# Designing a minibinder against a gamma-glutamylcyclotransferase family protein

The target is a gamma-glutamylcyclotransferase family protein from Desulfovibrionaceae.

Target sequence: MQTHLVFVYGTLRQGFSNHGLMHGARFLGAARTKESFALYCETIPYVCTKTRVSPIIGEVYEVDSALLAALDRLEEHPRWYERRPARILLNDSGQEMTAWCYFNDHPRGVLVPCGDFADAARASDRDVARVVAKGAGG

Starting binder sequence: MSDRERLSRLYLAMQRGFEGEIMERIAARLGLTDDQFDELMIPPNVEMRRALRGGEDLEGALDVAERLLAELSDARREIEAQ

This is the structural model for those sequences.
Amino acid sequence: MQTHLVFVYGTLRQGFSNHGLMHGARFLGAARTKESFALYCETIPYVCTKTRVSPIIGEVYEVDSALLAALDRLEEHPRWYERRPARILLNDSGQEMTAWCYFNDHPRGVLVPCGDFADAARASDRDVARVVAKGAGG
Amino acid sequence: MSDRERLSRLYLAMQRGFEGEIMERIAARLGLTDDQFDELMIPPNVEMRRALRGGEDLEGALDVAERLLAELSDARREIEAQ
């Protein structure tokens, strides 16, 4: 069976709502890009290859072709995000591998200097709690 | 608050308020396999993301987001009440 390595840095990561899509994937570990890129966020994260700011923080998964196709649909590859290979370092072992990464070179939002979407998401946690509470009342 | 800001907050609510484990339990409550639930969630996710980036029907995306958040919140409350 053909499998693919995918590096995810946003809503597909553990602790975020789209992570359920990865349930059939094999988790290889927390990781970062070897090369520096720029992470921007306006609700949705974008990794831009045109600016070098920091390694991008994320996770590596092994997925089958069907799951890769589902990820491509979610990310609207190639029209919105373009999936390209990137060099990745596993945090625990330092092992280097090449994995698919979803890039967008026309990003939106504000720079996240540390390269970690969790920092941007954590900054909005209070607003999320208010919205969830109000939606439940409807 | 603008409609785009409201959609952004609703989208973030789903990202942070409904972690993967919670979503798996919701799928089971709805009688769906994890795969079925994940596939069901792709089109509305894409619709909301398109509206957030300014290219699509914002009002329609808001309606979808509000209904989905309400249903997910109801399911979460039932699960947590046990």
């Amino acid at each position: 069976m053909q499998t693919h390595l995918v590096f995810v840095y946003g809503t597909l990561r553990q602790g975020f709502s789209n992570h359920g899509l990865m349930h059939g994937a094999r988790f290889l570990g927390a990781a970062r890009t070897k090369e520096s890129f720029a992470l921007y966020c306006e609700t949705i994260p974008y990794v831009c290859t045109k600016t070098r700011v920091s390694p991008i923080i994320g996770e590596v998964y092994e997925v089958d072709s069907a799951l890769l196709a589902a990820l491509d649909r979610l990310e609207e590859h190639p029209r919105w995000y373009e999936r390209r290979p990137a060099r990745i370092l596993l945090n625990d072992s330092g092992q280097e591998m090449t994995a698919w990464c979803y890039f967008n070179d026309h990003p939106r939002g504000v720079l996240v200097p540390c390269g970690d979407f969790a920092d941007a998401a954590r900054a909005s946690d209070r607003d999320v709690a208010r919205v969830v509470a109000k939606g439940a009342g409807g | 608050m603008s409609d785009r800001e409201r959609l952004s907050r609703l989208y973030l609510a789903m990202q942070r308020g409904f972690e993967g484990e919670i979503m798996e339990r919701i799928a089971a409550r709805l009688g769906l396999t994890d795969d079925q639930f994940d596939e069901l969630m792709i089109p509305p996710n894409v619709e909301m993301r398109r509206a957030l980036r300014g290219g699509e029907d914002l009002e329609g995306a808001l309606d979808v987001a509000e209904r989905l958040l309400a249903e997910l919140s109801d399911a979460r409350r039932e699960i947590e009440a046990q």

Every structure here is computed, and every effect comes from comparing predicted interfaces rather than from measurement.

## Helices 1 to 3 and the target's face

Problem: Binder R49, on helix 3, rests against target I44 and forms a salt bridge with target E75. Is R49A favourable or unfavourable for binding?

Solution: Unfavourable, in the prediction. Alanine only grazes target I44, and the salt bridge disappears. A methyl group probably lacks both the reach and the charge this site calls for. The starting design remains the running best.

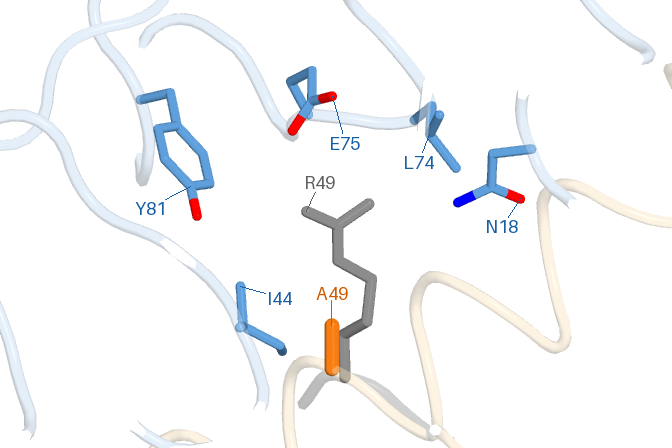
R49A near target I44, L74 and E75, with the old side chain in gray, the new one in orange and target residues in blue. These views use one predicted model apiece and draw its polar contacts as dashes; the text follows the consensus of the predictions, so the two can differ.

Problem: Binder E24, on helix 2, just brushes target H23. What is the net effect on binding of E24R?

Solution: A large predicted gain, and E24R is carried forward. The arginine makes no consistent target contact in this model, so its own contacts do not explain the result. Elsewhere, binder Y11 gains a hydrogen bond to target N18 and packing against I44, so the charge reversal may act indirectly.

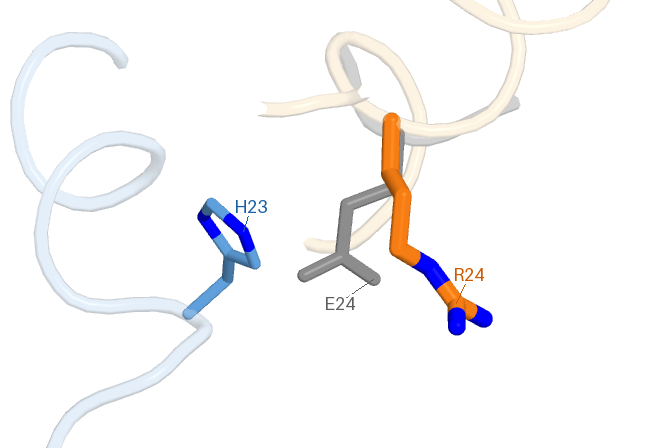
E24R beside target H23.

Problem: Binder Q15, on helix 1, lies against target T11, F16 and N18 and hydrogen-bonds to both the backbones and side chains of S17 and N18. Does Q15L do anything to binding at all?

Solution: Yes, it is predicted to weaken it greatly. Leucine keeps the contact with target T11 and the backbone-to-backbone bond with S17, but loses the other hydrogen bonds. Glutamine's amide, both a donor and an acceptor, appears to anchor this polar patch.

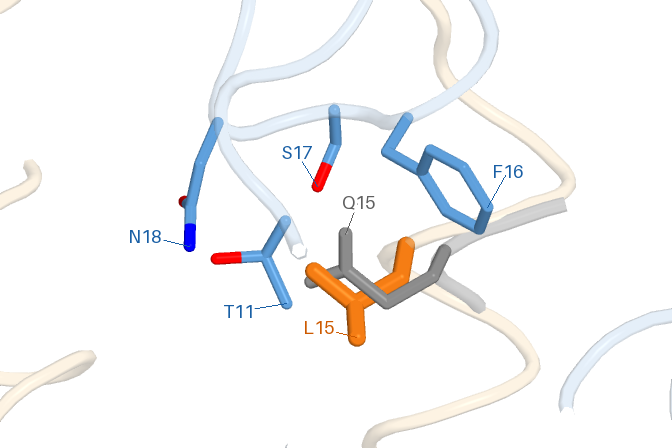
Q15L among target T11, F16, S17 and N18.

Problem: Binder M41, on helix 3, has no lasting contact with the target. Is M41V favourable or unfavourable?

Solution: Favourable for predicted binding. Valine settles against target L21, and binder R4 gains a salt bridge with target E42. The compact side chain may fit beside the leucine better than flexible methionine does. The running best now carries E24R and M41V.

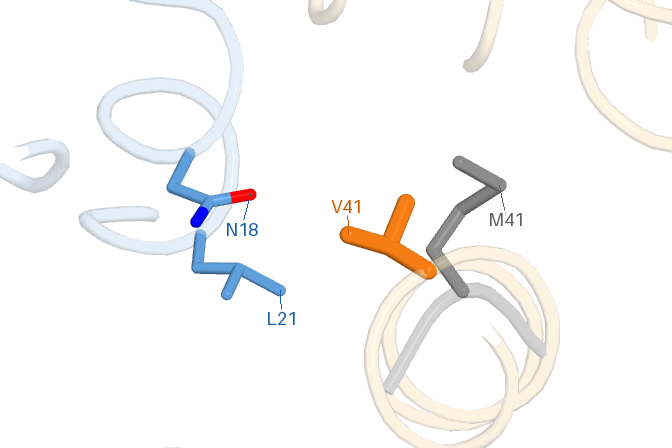
M41V with target N18 and L21.

## The binder's N-terminus and the target's C-terminal helix

Problem: Binder D3, early in helix 1, makes no stable target contact. What is the net effect of altering the running best with D3L?

Solution: No net effect is predicted. Leucine does not engage the target either, which probably explains why losing the charge matters so little. The substitution is not kept.

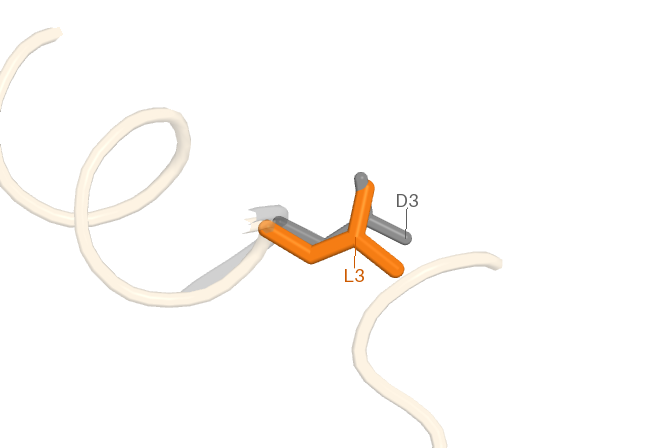
D3L, with no target residue close enough to draw.

Problem: Binder E66, on helix 4, forms a salt bridge with target K134. Does E66Y change binding at all?

Solution: Not really, it looks neutral in the model and is left behind. Tyrosine gives up the bridge and only skims target G137 and G138. An ion pair near the end of a chain may be worth little, since water competes for both charges.

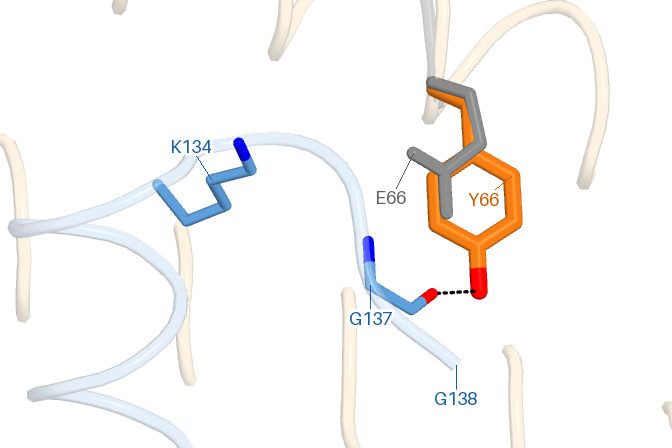
E66Y near target K134, G137 and G138.

Problem: Binder A13, on helix 1, nestles against target D127 and V131. Is A13H favourable or unfavourable for binding?

Solution: Unfavourable, as computed. Histidine meets target V132 instead, and although new contacts form elsewhere, binder M14 and F18 both lose target V131. The larger ring seems to disturb how this target helix sits against the binder.

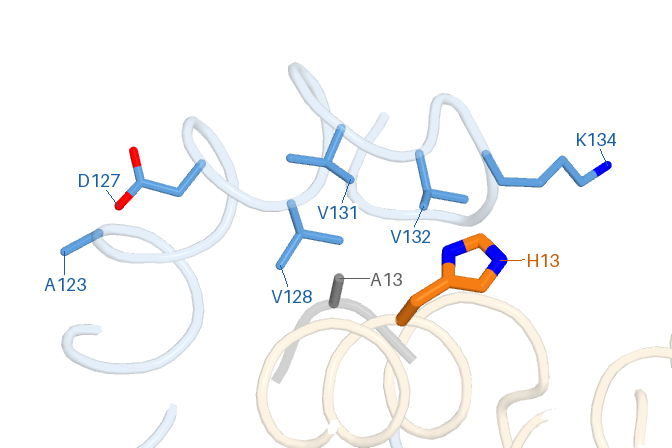
A13H alongside target D127, V128, V131 and V132.

Problem: Binder F18, in the loop after helix 1, leans on target V131. What is the net effect of F18L?

Solution: A large loss in predicted binding. Leucine makes only glancing contact with target S17. Binder M14 also loses target V131, and binder R76 loses target V132. Being hydrophobic is apparently not enough here, and the broad aromatic ring may support the whole cluster.

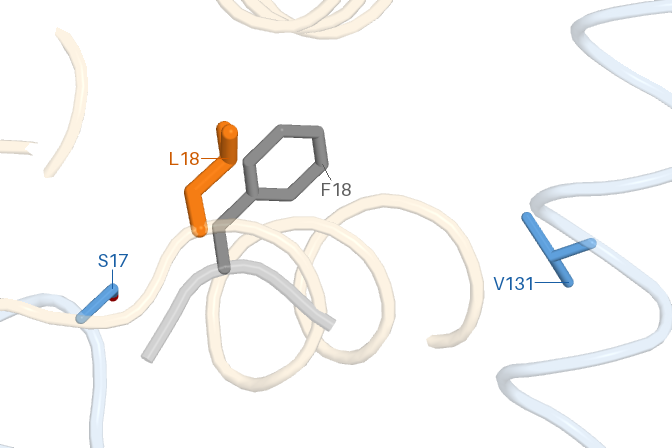
F18L with target S17 and V131.

## Arginines around the interface

Problem: Binder R53, on helix 3, forms a salt bridge with target E76, lies against W80 and R108, and has a backbone hydrogen bond to R108. Does R53V affect binding?

Solution: Yes, it is expected to weaken it. Valine keeps the packing and the backbone bond but cannot pair with target E76. Binder R49 picks up that glutamate, apparently without making up the difference.

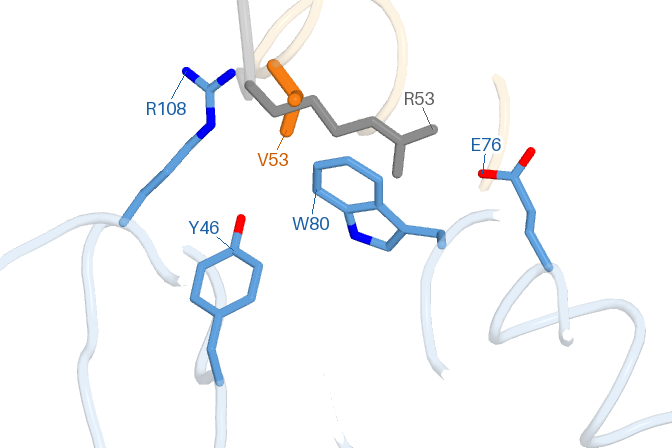
R53V near target E76, W80 and R108.

Problem: Binder R16, on helix 1, rests on target F16. Is R16H favourable or unfavourable?

Solution: Strongly unfavourable in the prediction. Histidine instead contacts target A121 and hydrogen-bonds to its backbone, while neighbouring binder Q15 loses its backbone-to-backbone bond with target S17. The shorter side chain may pull this stretch of the helix out of position.

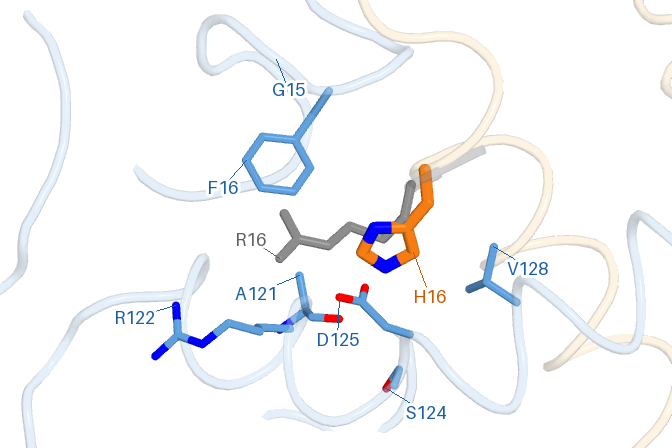
R16H with target F16, A121 and D125.

Problem: In the running best, binder R49 hydrogen-bonds to target T11, touches I44 and L74, and pairs with E75. What is the net effect of R49E?

Solution: A large net loss in modelled binding. Glutamate hydrogen-bonds to target T11 and N18 and still touches I44, but the salt bridge is gone and the binder shifts on the target. Placing a negative charge near target E75 is the likely cause.

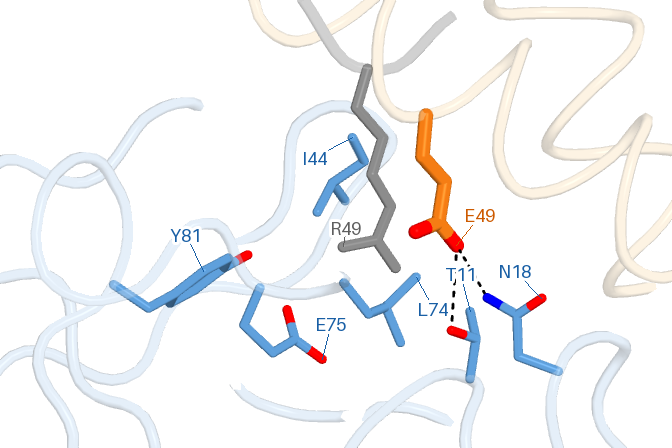
R49E among target T11, N18, I44 and E75.

Problem: Binder R77, on helix 4, lightly brushes target K134, G135, A136 and G138. Does R77Y do anything to binding?

Solution: Yes, predicted binding weakens. Tyrosine finds no regular partner, and binder R53 loses its packing against target R108. These small contact changes do not clearly explain the result.

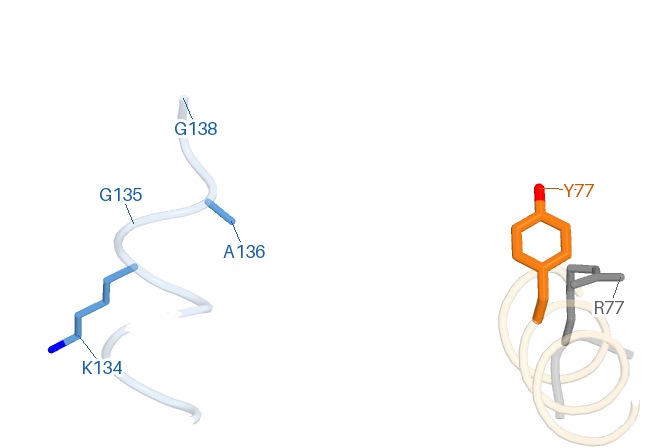
R77Y near target K134, G135, A136 and G138.

Problem: Binder R49 combines polar bonds to target T11 and E75 with packing against I44 and L74. Is the hydrophobic substitution R49I favourable or unfavourable?

Solution: Strongly unfavourable, by prediction. The binder can no longer be placed reliably on the target, so no new contacts can be described. Together with the alanine and glutamate trials, this suggests that the site needs a long, positively charged side chain.

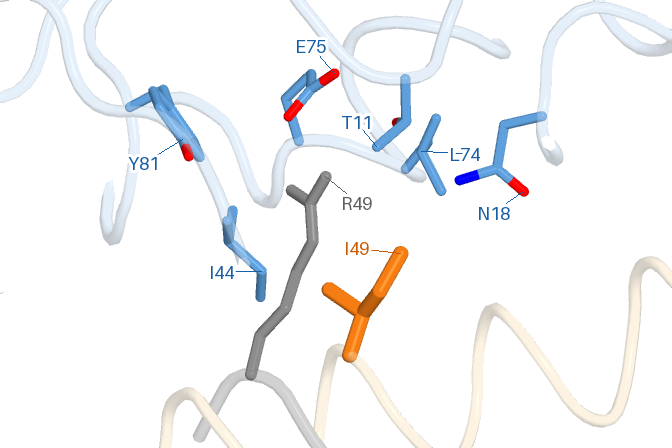
R49I with target T11, I44, L74 and E75.

## Packing beside target T43 and S17

Problem: Binder L12, on helix 1, sits against target T43. What is the net effect of L12Q on the running best?

Solution: A net loss in computed binding. Glutamine leaves target T43 and hydrogen-bonds to S124, while binder A13, M14 and Q15 each lose a contact. The new polar bond seems a poor trade for leucine's nonpolar packing.

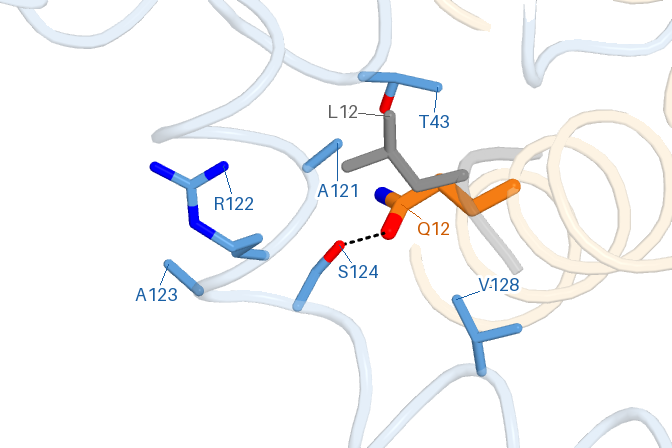
L12Q near target T43 and S124.

Problem: Binder M23, on helix 2, presses against target S17. Does M23Q make any difference to binding?

Solution: Yes, it sharply weakens it in the model. Glutamine still touches target S17 and adds a hydrogen bond to its backbone, but binder R4, Y11 and A13 lose contacts with target E42, I44 and D127, respectively. Accommodating the amide may unsettle helix 1, though the local contacts alone do not explain so large a drop.

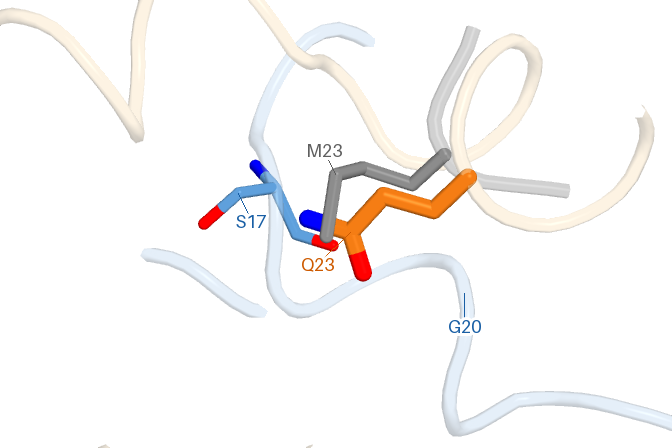
M23Q beside target S17 and G20.

## Along helices 3 and 4

Problem: Binder P43, on helix 3, scarcely reaches target R73. Is P43E favourable or unfavourable?

Solution: Neither; the prediction looks neutral, and proline stays. Glutamate could in principle pair with target R73, but it forms no persistent contact. Having an opposite charge nearby does not guarantee a salt bridge.

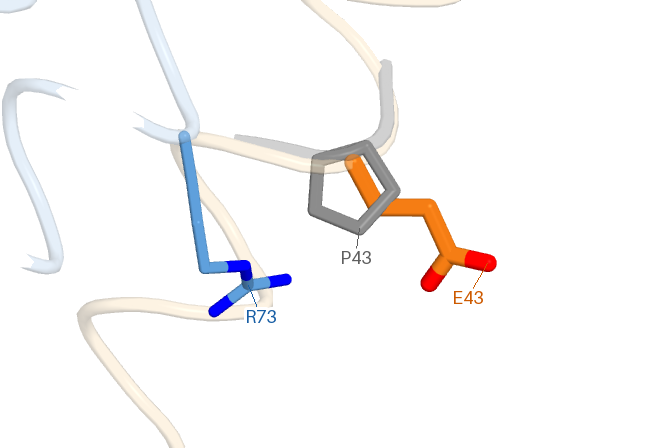
P43E near target R73.

Problem: Binder S73, on helix 4, has faint contacts with target V131, K134 and G135. What is the net effect of S73N?

Solution: No net effect on predicted binding, so serine is retained. Asparagine hydrogen-bonds to the backbone of target V131 and rests on G135. The new bond may simply repay the cost of stripping water from the amide.

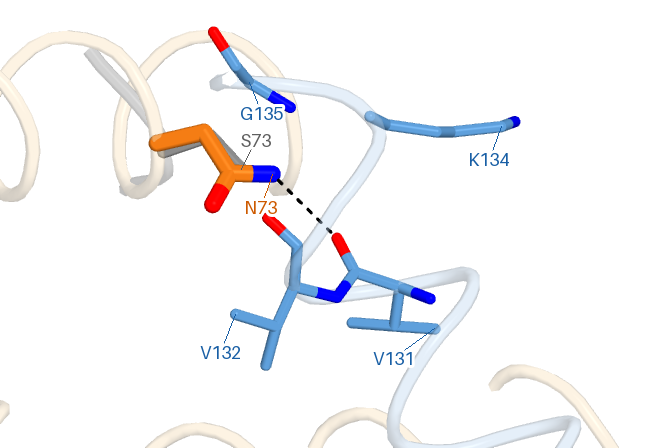
S73N alongside target V131, K134 and G135.

Problem: Binder R53 pairs with target E76, lies against W80 and R108, and bonds to R108 through its backbone. Does R53M alter binding at all?

Solution: Yes, it is predicted to weaken it greatly. Methionine preserves the packing but loses both the salt bridge and the backbone bond, and several helix 1 contacts go too. As with valine, nonpolar contact seems unable to replace the positive charge.

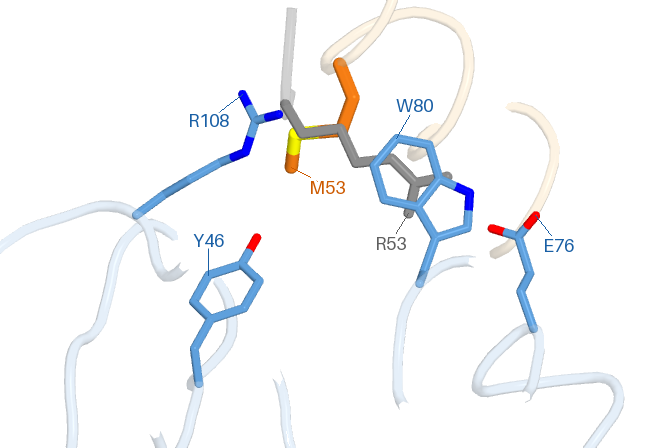
R53M with target E76, W80 and R108.

Problem: Binder F37, on helix 3, covers target G20 and L21. Is F37M favourable or unfavourable?

Solution: Neither; modelled binding is about the same, and the substitution is not adopted. Methionine only grazes the same two residues, which suggests that this patch tolerates looser packing.

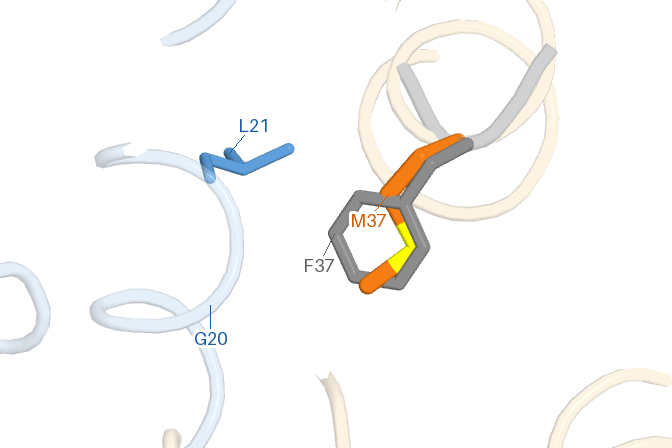
F37M beside target G20 and L21.

## The whole interface

The overall best design carries E24R and M41V and is predicted to bind far better than the start, with a confidently modelled interface. In this complex, binder R24 does reach the target, hydrogen-bonding to the backbone of target G20 and resting against H23.

Final binder sequence: MSDRERLSRLYLAMQRGFEGEIMRRIAARLGLTDDQFDELVIPPNVEMRRALRGGEDLEGALDVAERLLAELSDARREIEAQ

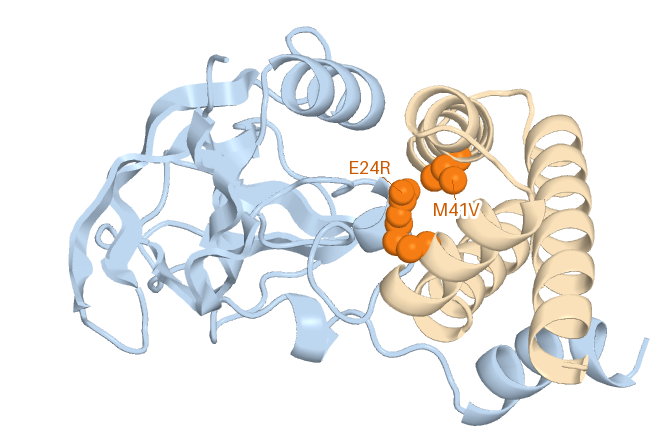
The whole final complex, with the target in pale blue, the binder in pale orange and the side chains that differ from the start as orange spheres.

The predictions favour a binder with firm polar anchors: glutamine at 15 to hydrogen-bond with target S17 and N18, and arginines at 49 and 53 to meet the target's acidic pair, E75 and E76. They also favour arginine at binder position 16, against target F16, and at 24 and 77, where the reasons are less clear.

Around these anchors, the preferred packing depends on shape. Against target V131, the binder does best with a small alanine at 13 and an aromatic ring at 18. Binder L12 suits target T43, binder M23 suits target S17, and the compact binder V41 suits target L21. Binder positions 3, 37, 43, 66 and 73 each tolerate the one substitution tried, without benefit.

For predicted binding, the changes to avoid are removing the amide at binder position 15, dropping the positive charge at 49 or 53, replacing the arginine at 16 or 77 with a ring, crowding 13, shrinking 18, and trading the nonpolar side chain at 12 or 23 for a polar one, even when that adds a hydrogen bond.